User: The target is the core of an archaeal Like-Sm ribonucleoprotein.

Target sequence: MSVLDASRRLTSELTSLIDKRVKIVLADGRSYEGRLVGFDTPSLNILLQNAVDDKGNRYPKVIVRGERLSEIIVLEIPLFDPEEFKNIIIKEMKLPEHLVKIIPEARVVEVQGRYRVSERGVEGTGPIAETLYRLLEQYLETRRKMIKGE

Starting minibinder: QRERERERERERELRERRRETIRFLRENGFSDSAIAEARYAFRIQRASLDNPLYDVSLVIEPGRVDLVFRFRQ

A model of the two together, with the target as the first chain:
Amino acid sequence: MSVLDASRRLTSELTSLIDKRVKIVLADGRSYEGRLVGFDTPSLNILLQNAVDDKGNRYPKVIVRGERLSEIIVLEIPLFDPEEFKNIIIKEMKLPEHLVKIIPEARVVEVQGRYRVSERGVEGTGPIAETLYRLLEQYLETRRKMIKGE
Amino acid sequence: QRERERERERERELRERRRETIRFLRENGFSDSAIAEARYAFRIQRASLDNPLYDVSLVIEPGRVDLVFRFRQ
């Protein structure tokens, strides 16, 4: 994997974590836990909301400089998982695997080179798009129940 | 050809480790939510096997599973 490919994947992963709880561990051992609001590239400065540090102090917002990062700990997984949804599409719509591709940077599942599915919805029209939309809504509802309490 | 075989071996090892970890979580009473987090973590870890910027690991805590991105600097 090239450094450029790794950077694109990191951006995709962090984008999926927007509004989710994360814990940021710095090189000196300090840490902040809060809701991920945003980040920049390539510097990877991170903005947290409602943060609590390792000493229990609370802050409305914290900006962490990327050069100080040691670890990012995911405390709340994303609702939409493209790999899992791809498998649902292949199974339920009986499509060959090569017609269902993942665009990792965008966190999108592309079907037949024509339809794009993400947590926001389905791009495209017609019977296939309507089927994808129904599968997506069922999937997201199942995920909400699983993550929320089960 | 040899590189492909090594890659297949790493994939097999990761699948076996995932299977063993999921079994451990079930046997020790972890919730379906924690198991879902573990499955997600392994998916991200597999996608990051040869990543030069960070590695991805799974940490088992009492009653939960954490996904950790550790930067290589």
């Amino acid at each position: 994997m090239s450094v450029l490919d790794a950077s694109r994947r990191l951006t995709s992963e962090l984008t999926s974590l927007i509004d989710k709880r994360v814990k940021i561990v710095l090189a000196d051992g300090r840490s902040y836990e809060g809701r991920l609001v945003g980040f920049d590239t390539p510097s990877l400065n991170i903005l947290l909301q409602n943060a609590v540090d390792d000493k229990g102090n609370r802050y409305p917002k914290v900006i962490v400089r990327g050069e100080r990062l040691s670890e990012i700990i995911v405390l709340e997984i994303p609702l939409f998982d493209p790999e899992e949804f791809k498998n649902i599409i292949i199974k339920e719509m009986k499509l060959p695997e090569h017609l269902v591709k993942i665009i990792p940077e965008a966190r999108v599942v592309e079907v037949q080179g024509r339809y794009r599915v993400s947590e926001r919805g389905v791009e495209g029209t017609g019977p296939i798009a309507e089927t994808l939309y129904r599968l997506l809504e069922q999937y997201l509802e199942t995920r909400r129940k699983m993550i929320k309490g089960e | 050809q040899r590189e492909r075989e090594r890659e297949r071996e790493r994939e097999r090892e990761l699948r076996e480790r995932r299977r063993e970890t999921i079994r451990f979580l079930r046997e020790n009473g972890f919730s379906d939510s924690a198991i879902a987090e573990a499955r997600y973590a392994f998916r991200i870890q597999r996608a990051s096997l040869d990543n030069p910027l960070y590695d991805v690991s799974l940490v088992i805590e009492p009653g939960r599973v954490d996904l950790v991105f550790r930067f290589r600097q």

All structures and binding effects here are predicted by computation, not measured.

The first step is Val68Leu, in the binder's second strand, where valine rests against target Glu71 and Ile73. If this were the only difference from the starting design, would predicted binding remain the same?

Model: No, it would fall sharply, and the variant has no reliable pose on the target. Valine suits a strand better than leucine does, but no contacts are available to confirm a cause. The start remains the working design, meaning the best so far.

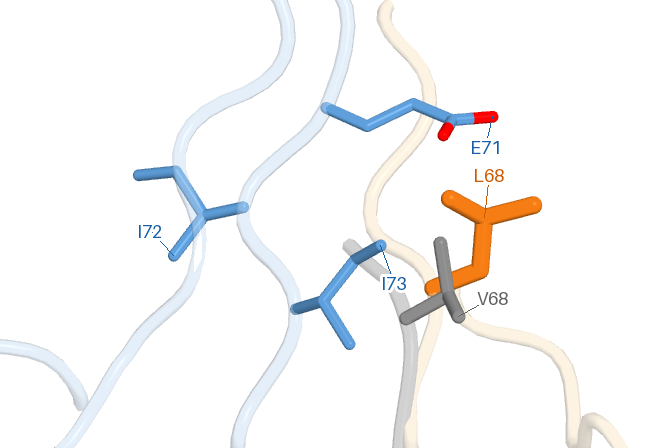
Val68Leu overlaid on the earlier pose near target Glu71, Ile72 and Ile73, with the old side chain gray, the new one orange and target residues blue. Only one of the repeated predictions is pictured each time, with dashes for its possible hydrogen bonds; the text follows the consensus of the predictions, so the two can differ.

User: In the same strand, Phe69 touches target Glu13 and Val74 and shares a backbone hydrogen bond with Ile72. Is Phe69Ala likely to gain or lose affinity?

Model: It is likely to lose a great deal, and no convincing complex is predicted. Alanine can make the same backbone bond, so the probable trouble is that a methyl group leaves too much space unfilled.

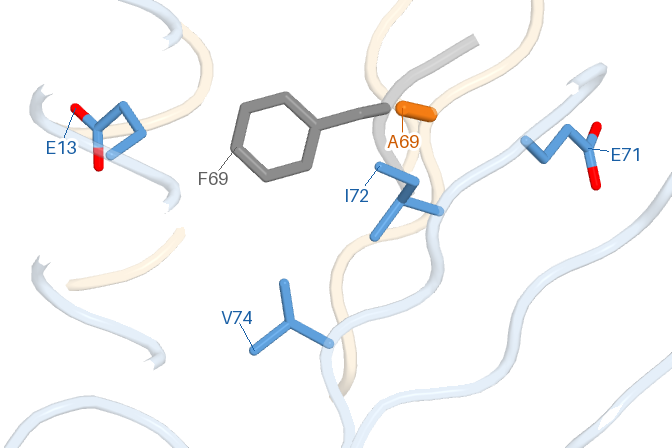
Phe69Ala overlaid on the earlier pose, with target Glu13, Glu71, Ile72 and Val74.

User: Asn51, in a binder loop, lies against target Met1. Does Asn51Glu make a stronger or a weaker binder than the working design?

Model: A much weaker one in the prediction, with no dependable placement. A longer, charged side chain may fit poorly at the start of the target's chain, though that is conjecture.

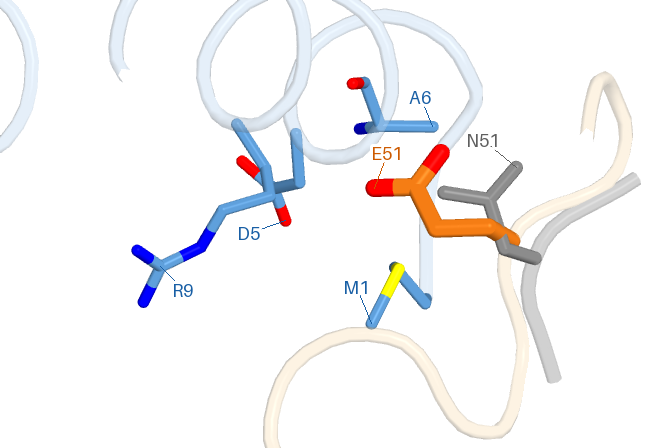
Asn51Glu with target Met1, Asp5, Ala6 and Arg9.

User: Phe71, in the second strand, nestles among target Leu10, Leu44, Leu69 and Ile72, and its backbone bonds to Ser70. Is the interaction likely to be reinforced by Phe71Tyr?

Model: No, it is likely to be badly undermined, and the pose becomes uncertain. The pocket is hydrophobic, so the added hydroxyl would presumably be buried with little room and no partner. None of these mutations is kept.

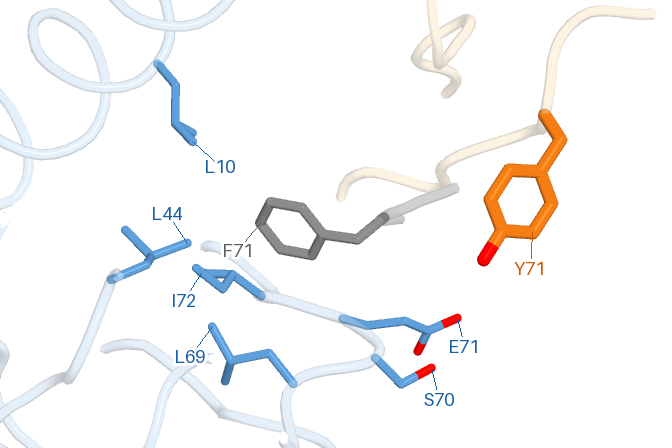
Phe71Tyr overlaid on the earlier pose, with target Leu10, Leu44, Leu69, Ser70, Glu71 and Ile72.

User: Next is Asp66Glu+Phe69Tyr, both in the second strand. Asp66 touches target Ile73, while Phe69 meets Glu13, Ile72 and Val74. With only these differences, would predicted binding remain the same?

Model: Yes, about the same. Glu66 still touches Ile73, and Tyr69 keeps the old contacts while adding a hydrogen bond to target Glu13. That acid may be what accommodates a hydroxyl here. The separate effects are unresolved, and the pair is not adopted.

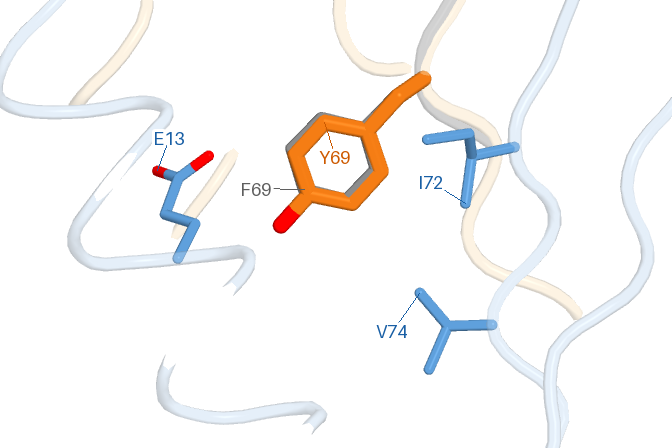
Phe69Tyr with target Glu13, Ile72 and Val74.

User: Ala47, in the binder's second helix, only grazes target Met1 and Arg9. Would you expect Ala47Arg to gain or lose affinity?

Model: It is likely to gain. Arg47 forms salt bridges with target Glu13, Asp81 and Glu83, which probably outweigh lying against the like-charged Arg9. Binder Arg43 trades its packing on Asp81 and Glu83 for a salt bridge with Glu84, and binder Asn51 gains a hydrogen bond to the backbone of target Ala6. Ala47Arg joins the working design.

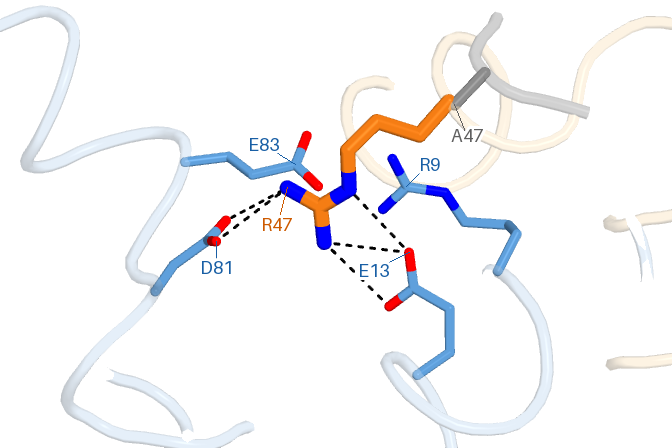
Ala47Arg with target Arg9, Glu13, Asp81 and Glu83.

User: Tyr54, in the first strand, sits against target Leu10. Which better describes the Tyr54Phe variant, stronger or weaker than the working design?

Model: Weaker, by prediction. Phe54 keeps Leu10 and also touches target Arg9, while binder Arg43 stops packing against target Glu84. The hydroxyl seems to matter, although the contacts do not show why. Tyrosine stays.

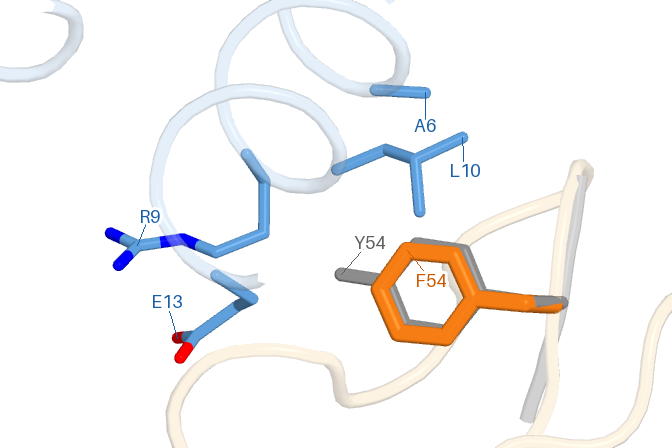
Tyr54Phe with target Ala6, Arg9, Leu10 and Glu13.

User: Arg64, in the second strand, has no lasting contact with the target. Is Arg64Glu likely to reinforce the interaction?

Model: No, it is likely to undermine it severely, leaving no trustworthy pose. Direct contacts cannot explain this. Reversing the charge might disturb the binder's own fold or its longer-range attraction to the target's acids. Arginine stays.

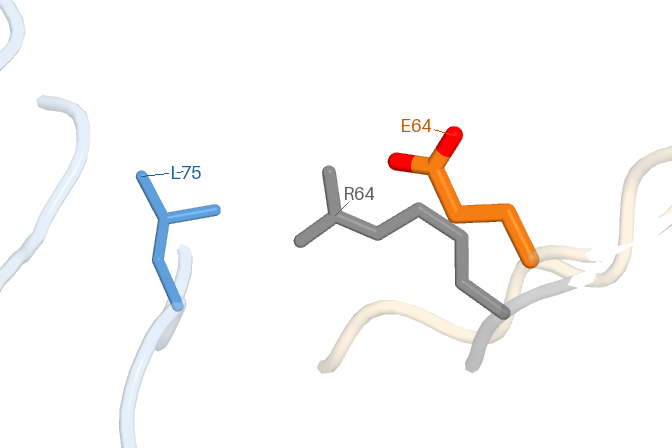
Arg64Glu overlaid on the earlier pose, near target Leu75.

User: Ala36, in the second helix, touches target Met146, and the loop residue Leu53 leans on target Ala6 and Ser7. Would predicted binding hold steady with Ala36Leu+Leu53Gln?

Model: No, it would decrease. Leu36 reaches target Ile77, Arg143, Met146 and Ile147, and Gln53 keeps Ala6 and hydrogen-bonds to Ser7. However, binder Asn51 loses its bond to Ala6. Either mutation could be responsible, and both are dropped despite the broader contact.

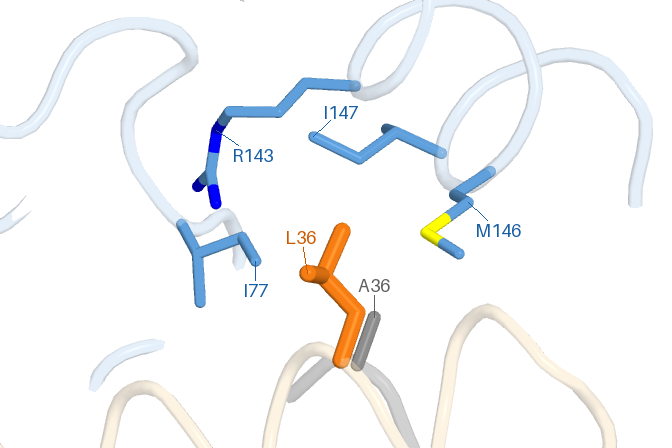
Ala36Leu with target Ile77, Arg143, Met146 and Ile147.

User: Now Asp66Glu comes alone, at the strand position touching target Ile73. Is it likely to gain or lose affinity?

Model: Likely to lose. Glu66 still touches Ile73, so the extra length finds no new partner. Elsewhere, binder Pro52 picks up target Val3 and binder Asn51 loses its bond to Ala6, but these distant shifts offer no clear explanation. The earlier neutral result included Phe69Tyr and preceded Arg47, so it is not directly comparable. Aspartate stays.

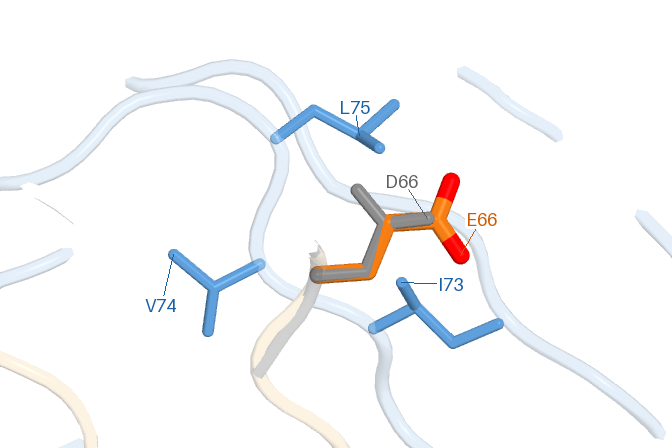
Asp66Glu with target Ile73, Val74 and Leu75.

User: In the second helix, Ala36 touches target Met146 and Glu37 lies against target Ile77. Is Ala36Glu+Glu37Met a stronger or a weaker binder?

Model: A stronger one, as modelled. Glu36 forms a salt bridge with target Arg143 and touches Ile77 and Met146, while Met37 spreads across target Leu75, Glu76 and Ile77. The pair plausibly moves the acid toward a positive partner and gives a largely hydrophobic patch a nonpolar neighbor, though neither mutation can be credited alone. Both enter the working design, even though Arg47 loses its bridge to target Glu13 and Asn51 its bond to Ala6.

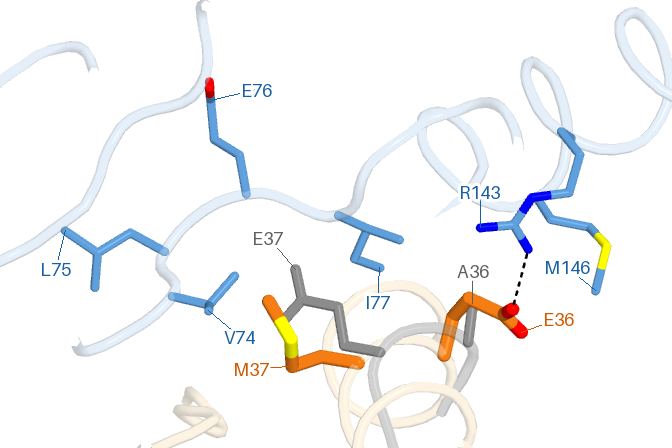
Ala36Glu+Glu37Met with target Val74, Leu75, Glu76, Ile77, Arg143 and Met146.

User: Back in the first strand, Tyr54 still touches target Leu10. Would Tyr54Met be expected to reinforce the interaction?

Model: No, it is expected to weaken it greatly. Met54 still reaches Leu10, and binder Arg47 adds a hydrogen bond to target Arg9 involving the backbone, so the contacts do not account for the drop. With phenylalanine also falling short, both the ring and the hydroxyl may matter, perhaps for the binder's own shape. Tyr54 is retained.

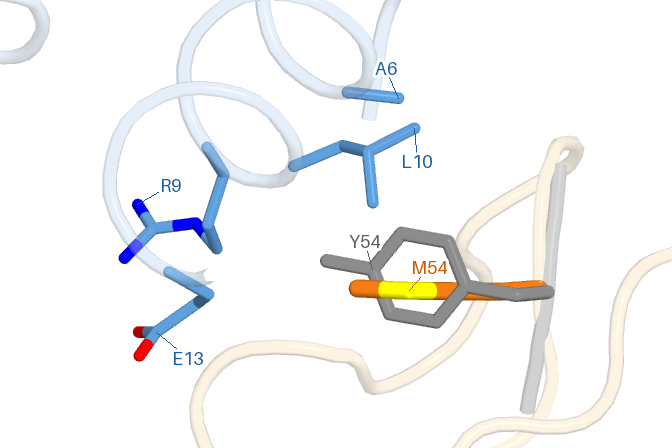
Tyr54Met with target Ala6, Arg9, Leu10 and Glu13.

User: Phe69 lies against target Glu13 and Val74, with its strand backbone bonded to Ile72. If Phe69Ile were the only difference, would predicted binding remain the same?

Model: Yes, roughly. Ile69 keeps the backbone bond but loses the packing on Glu13 and Val74, while binder Arg47 regains its bridge to Glu13. Since isoleucine is tolerated and alanine is not, the position seems to need some bulk, though not necessarily a ring. The working design keeps Phe69.

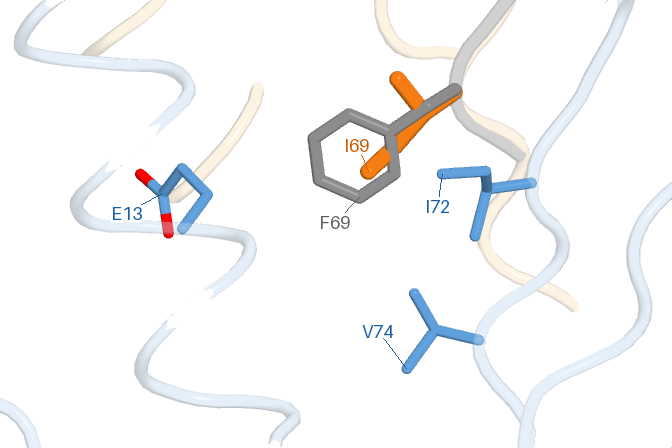
Phe69Ile with target Glu13, Ile72 and Val74.

User: Met37, in the second helix, covers target Leu75, Glu76 and Ile77. Leu67, in the second strand, touches target Val74 and bonds to its backbone. Is Met37Ile+Leu67Phe likely to gain or lose affinity?

Model: Likely to lose. Ile37 reaches only Ile77. Phe67 keeps its hold on Val74 and extends to Ile77, which binder Glu36 no longer touches. Shorter reach at 37 or crowding from 67 could each explain it, and neither mutation is carried forward.

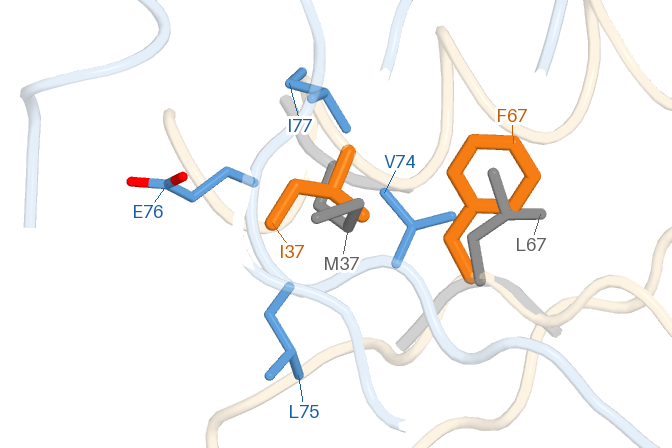
Met37Ile+Leu67Phe with target Val74, Leu75, Glu76 and Ile77.

User: Leu67Ala changes that same strand residue, with its packing and backbone bond to target Val74. Does it make a stronger or a weaker binder?

Model: A stronger one is predicted. Ala67 preserves both interactions, and binder Tyr40 now also reaches Val74. Arg47 recovers its bridge to target Glu13 and Asn51 its bond to Ala6, although Met37 leaves target Glu76 and Pro52 leaves Val3. The smaller side chain may let the binder's helix settle more snugly against the target. Leu67Ala joins the working design.

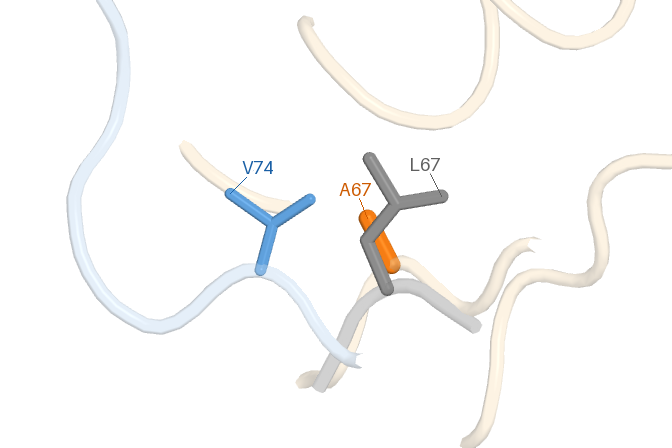
Leu67Ala beside target Val74.

User: Leu49, in a binder loop, just brushes target Met1. Is the interaction likely to be reinforced by Leu49Asp?

Model: No, it is likely left as is. Asp49 is just as marginal against Met1, so this position probably faces mostly solvent, where a charge costs little. The working design is unchanged.

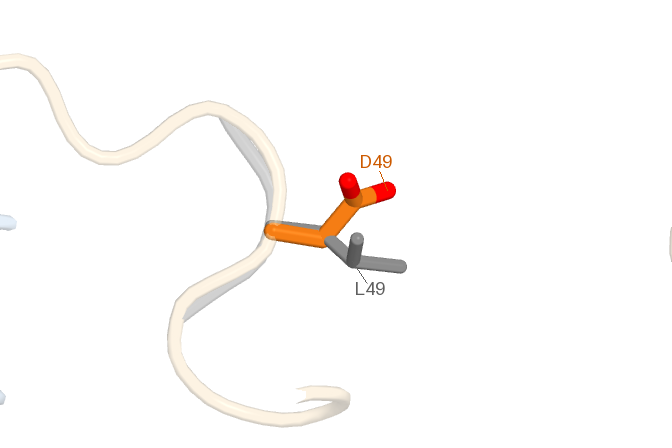
Leu49Asp, with no target residue close enough to be drawn.

User: Asp32, in the second helix, makes only faint contact with target Met146 and Glu150. Would predicted binding stay the same with Asp32Pro?

Model: Yes, about the same. Pro32 touches target Gly149, a peripheral contact that seems to add little. Proline is often tolerated near the start of a helix, which may explain why it does no harm. It is not adopted.

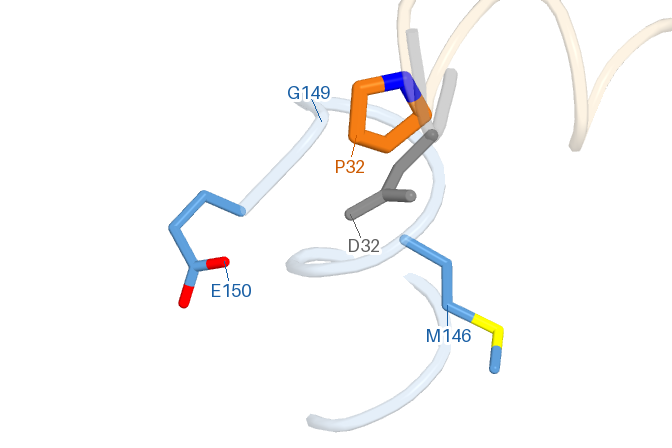
Asp32Pro with target Met146, Gly149 and Glu150.

User: Val68, in the second strand, rests on target Glu71 and Ile73. Is Val68Arg likely to gain or lose affinity?

Model: Likely neither, so affinity probably holds. Arg68 keeps Ile73 and forms a salt bridge with Glu71, but binder Arg70 loses its own bridge to that acid, suggesting a simple exchange of partners. Because arginine fits, size alone cannot explain the earlier result with leucine. Valine stays.

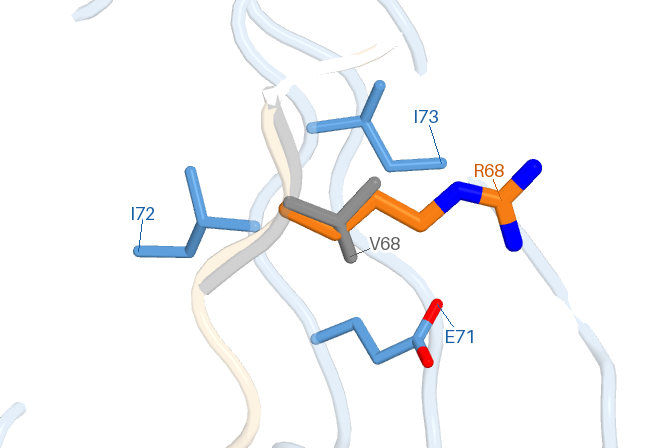
Val68Arg with target Glu71, Ile72 and Ile73.

User: Which design is best overall, and what does this target want from a binder?

Model: The best carries Ala36Glu+Glu37Met+Ala47Arg+Leu67Ala. It is predicted to bind far better than the start, with a confidently modelled interface.

Final sequence: QRERERERERERELRERRRETIRFLRENGFSDSAIEMARYAFRIQRRSLDNPLYDVSLVIEPGRVDAVFRFRQ

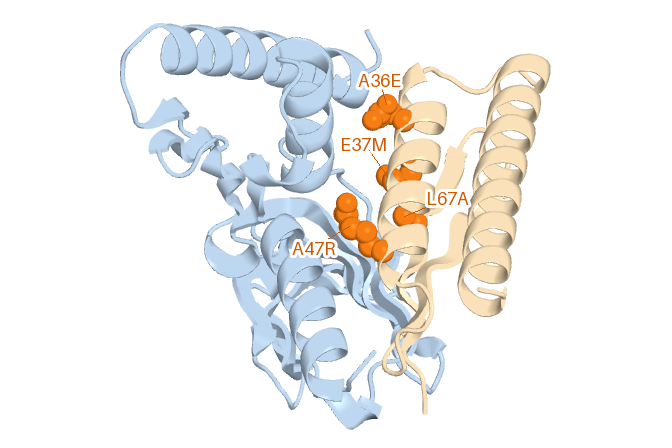
The final complex, with the target pale blue, the binder pale orange and side chains that differ from the start as orange spheres.

The predictions favor a binder strand paired with the target's, through backbone bonds from binder positions 67, 69 and 71 to target Val74, Ile72 and Ser70. Along it, they favor small alanine at 67, a substantial side chain such as phenylalanine or isoleucine at 69, and phenylalanine at 71 for the hydrophobic pocket. Position 68 accepts valine or arginine.

On the binder's helix, they favor Arg43 and Arg47 facing the acidic cluster of target Glu13, Asp81, Glu83 and Glu84, with Tyr40 against target Val74, Ile77 and Pro78. Glu36 and Met37 are favored as a pair, matching target Arg143 and the patch around Leu75 and Ile77. Binder Asn51, Pro52, Leu53 and Tyr54 cover the target's first helix, while positions 32 and 49 tolerate the changes tried.

The predictions argue against a hydroxyl at 71, alanine at 69, leucine at 68, phenylalanine or methionine at 54, and glutamate at 51, 64 or, on its own, 66.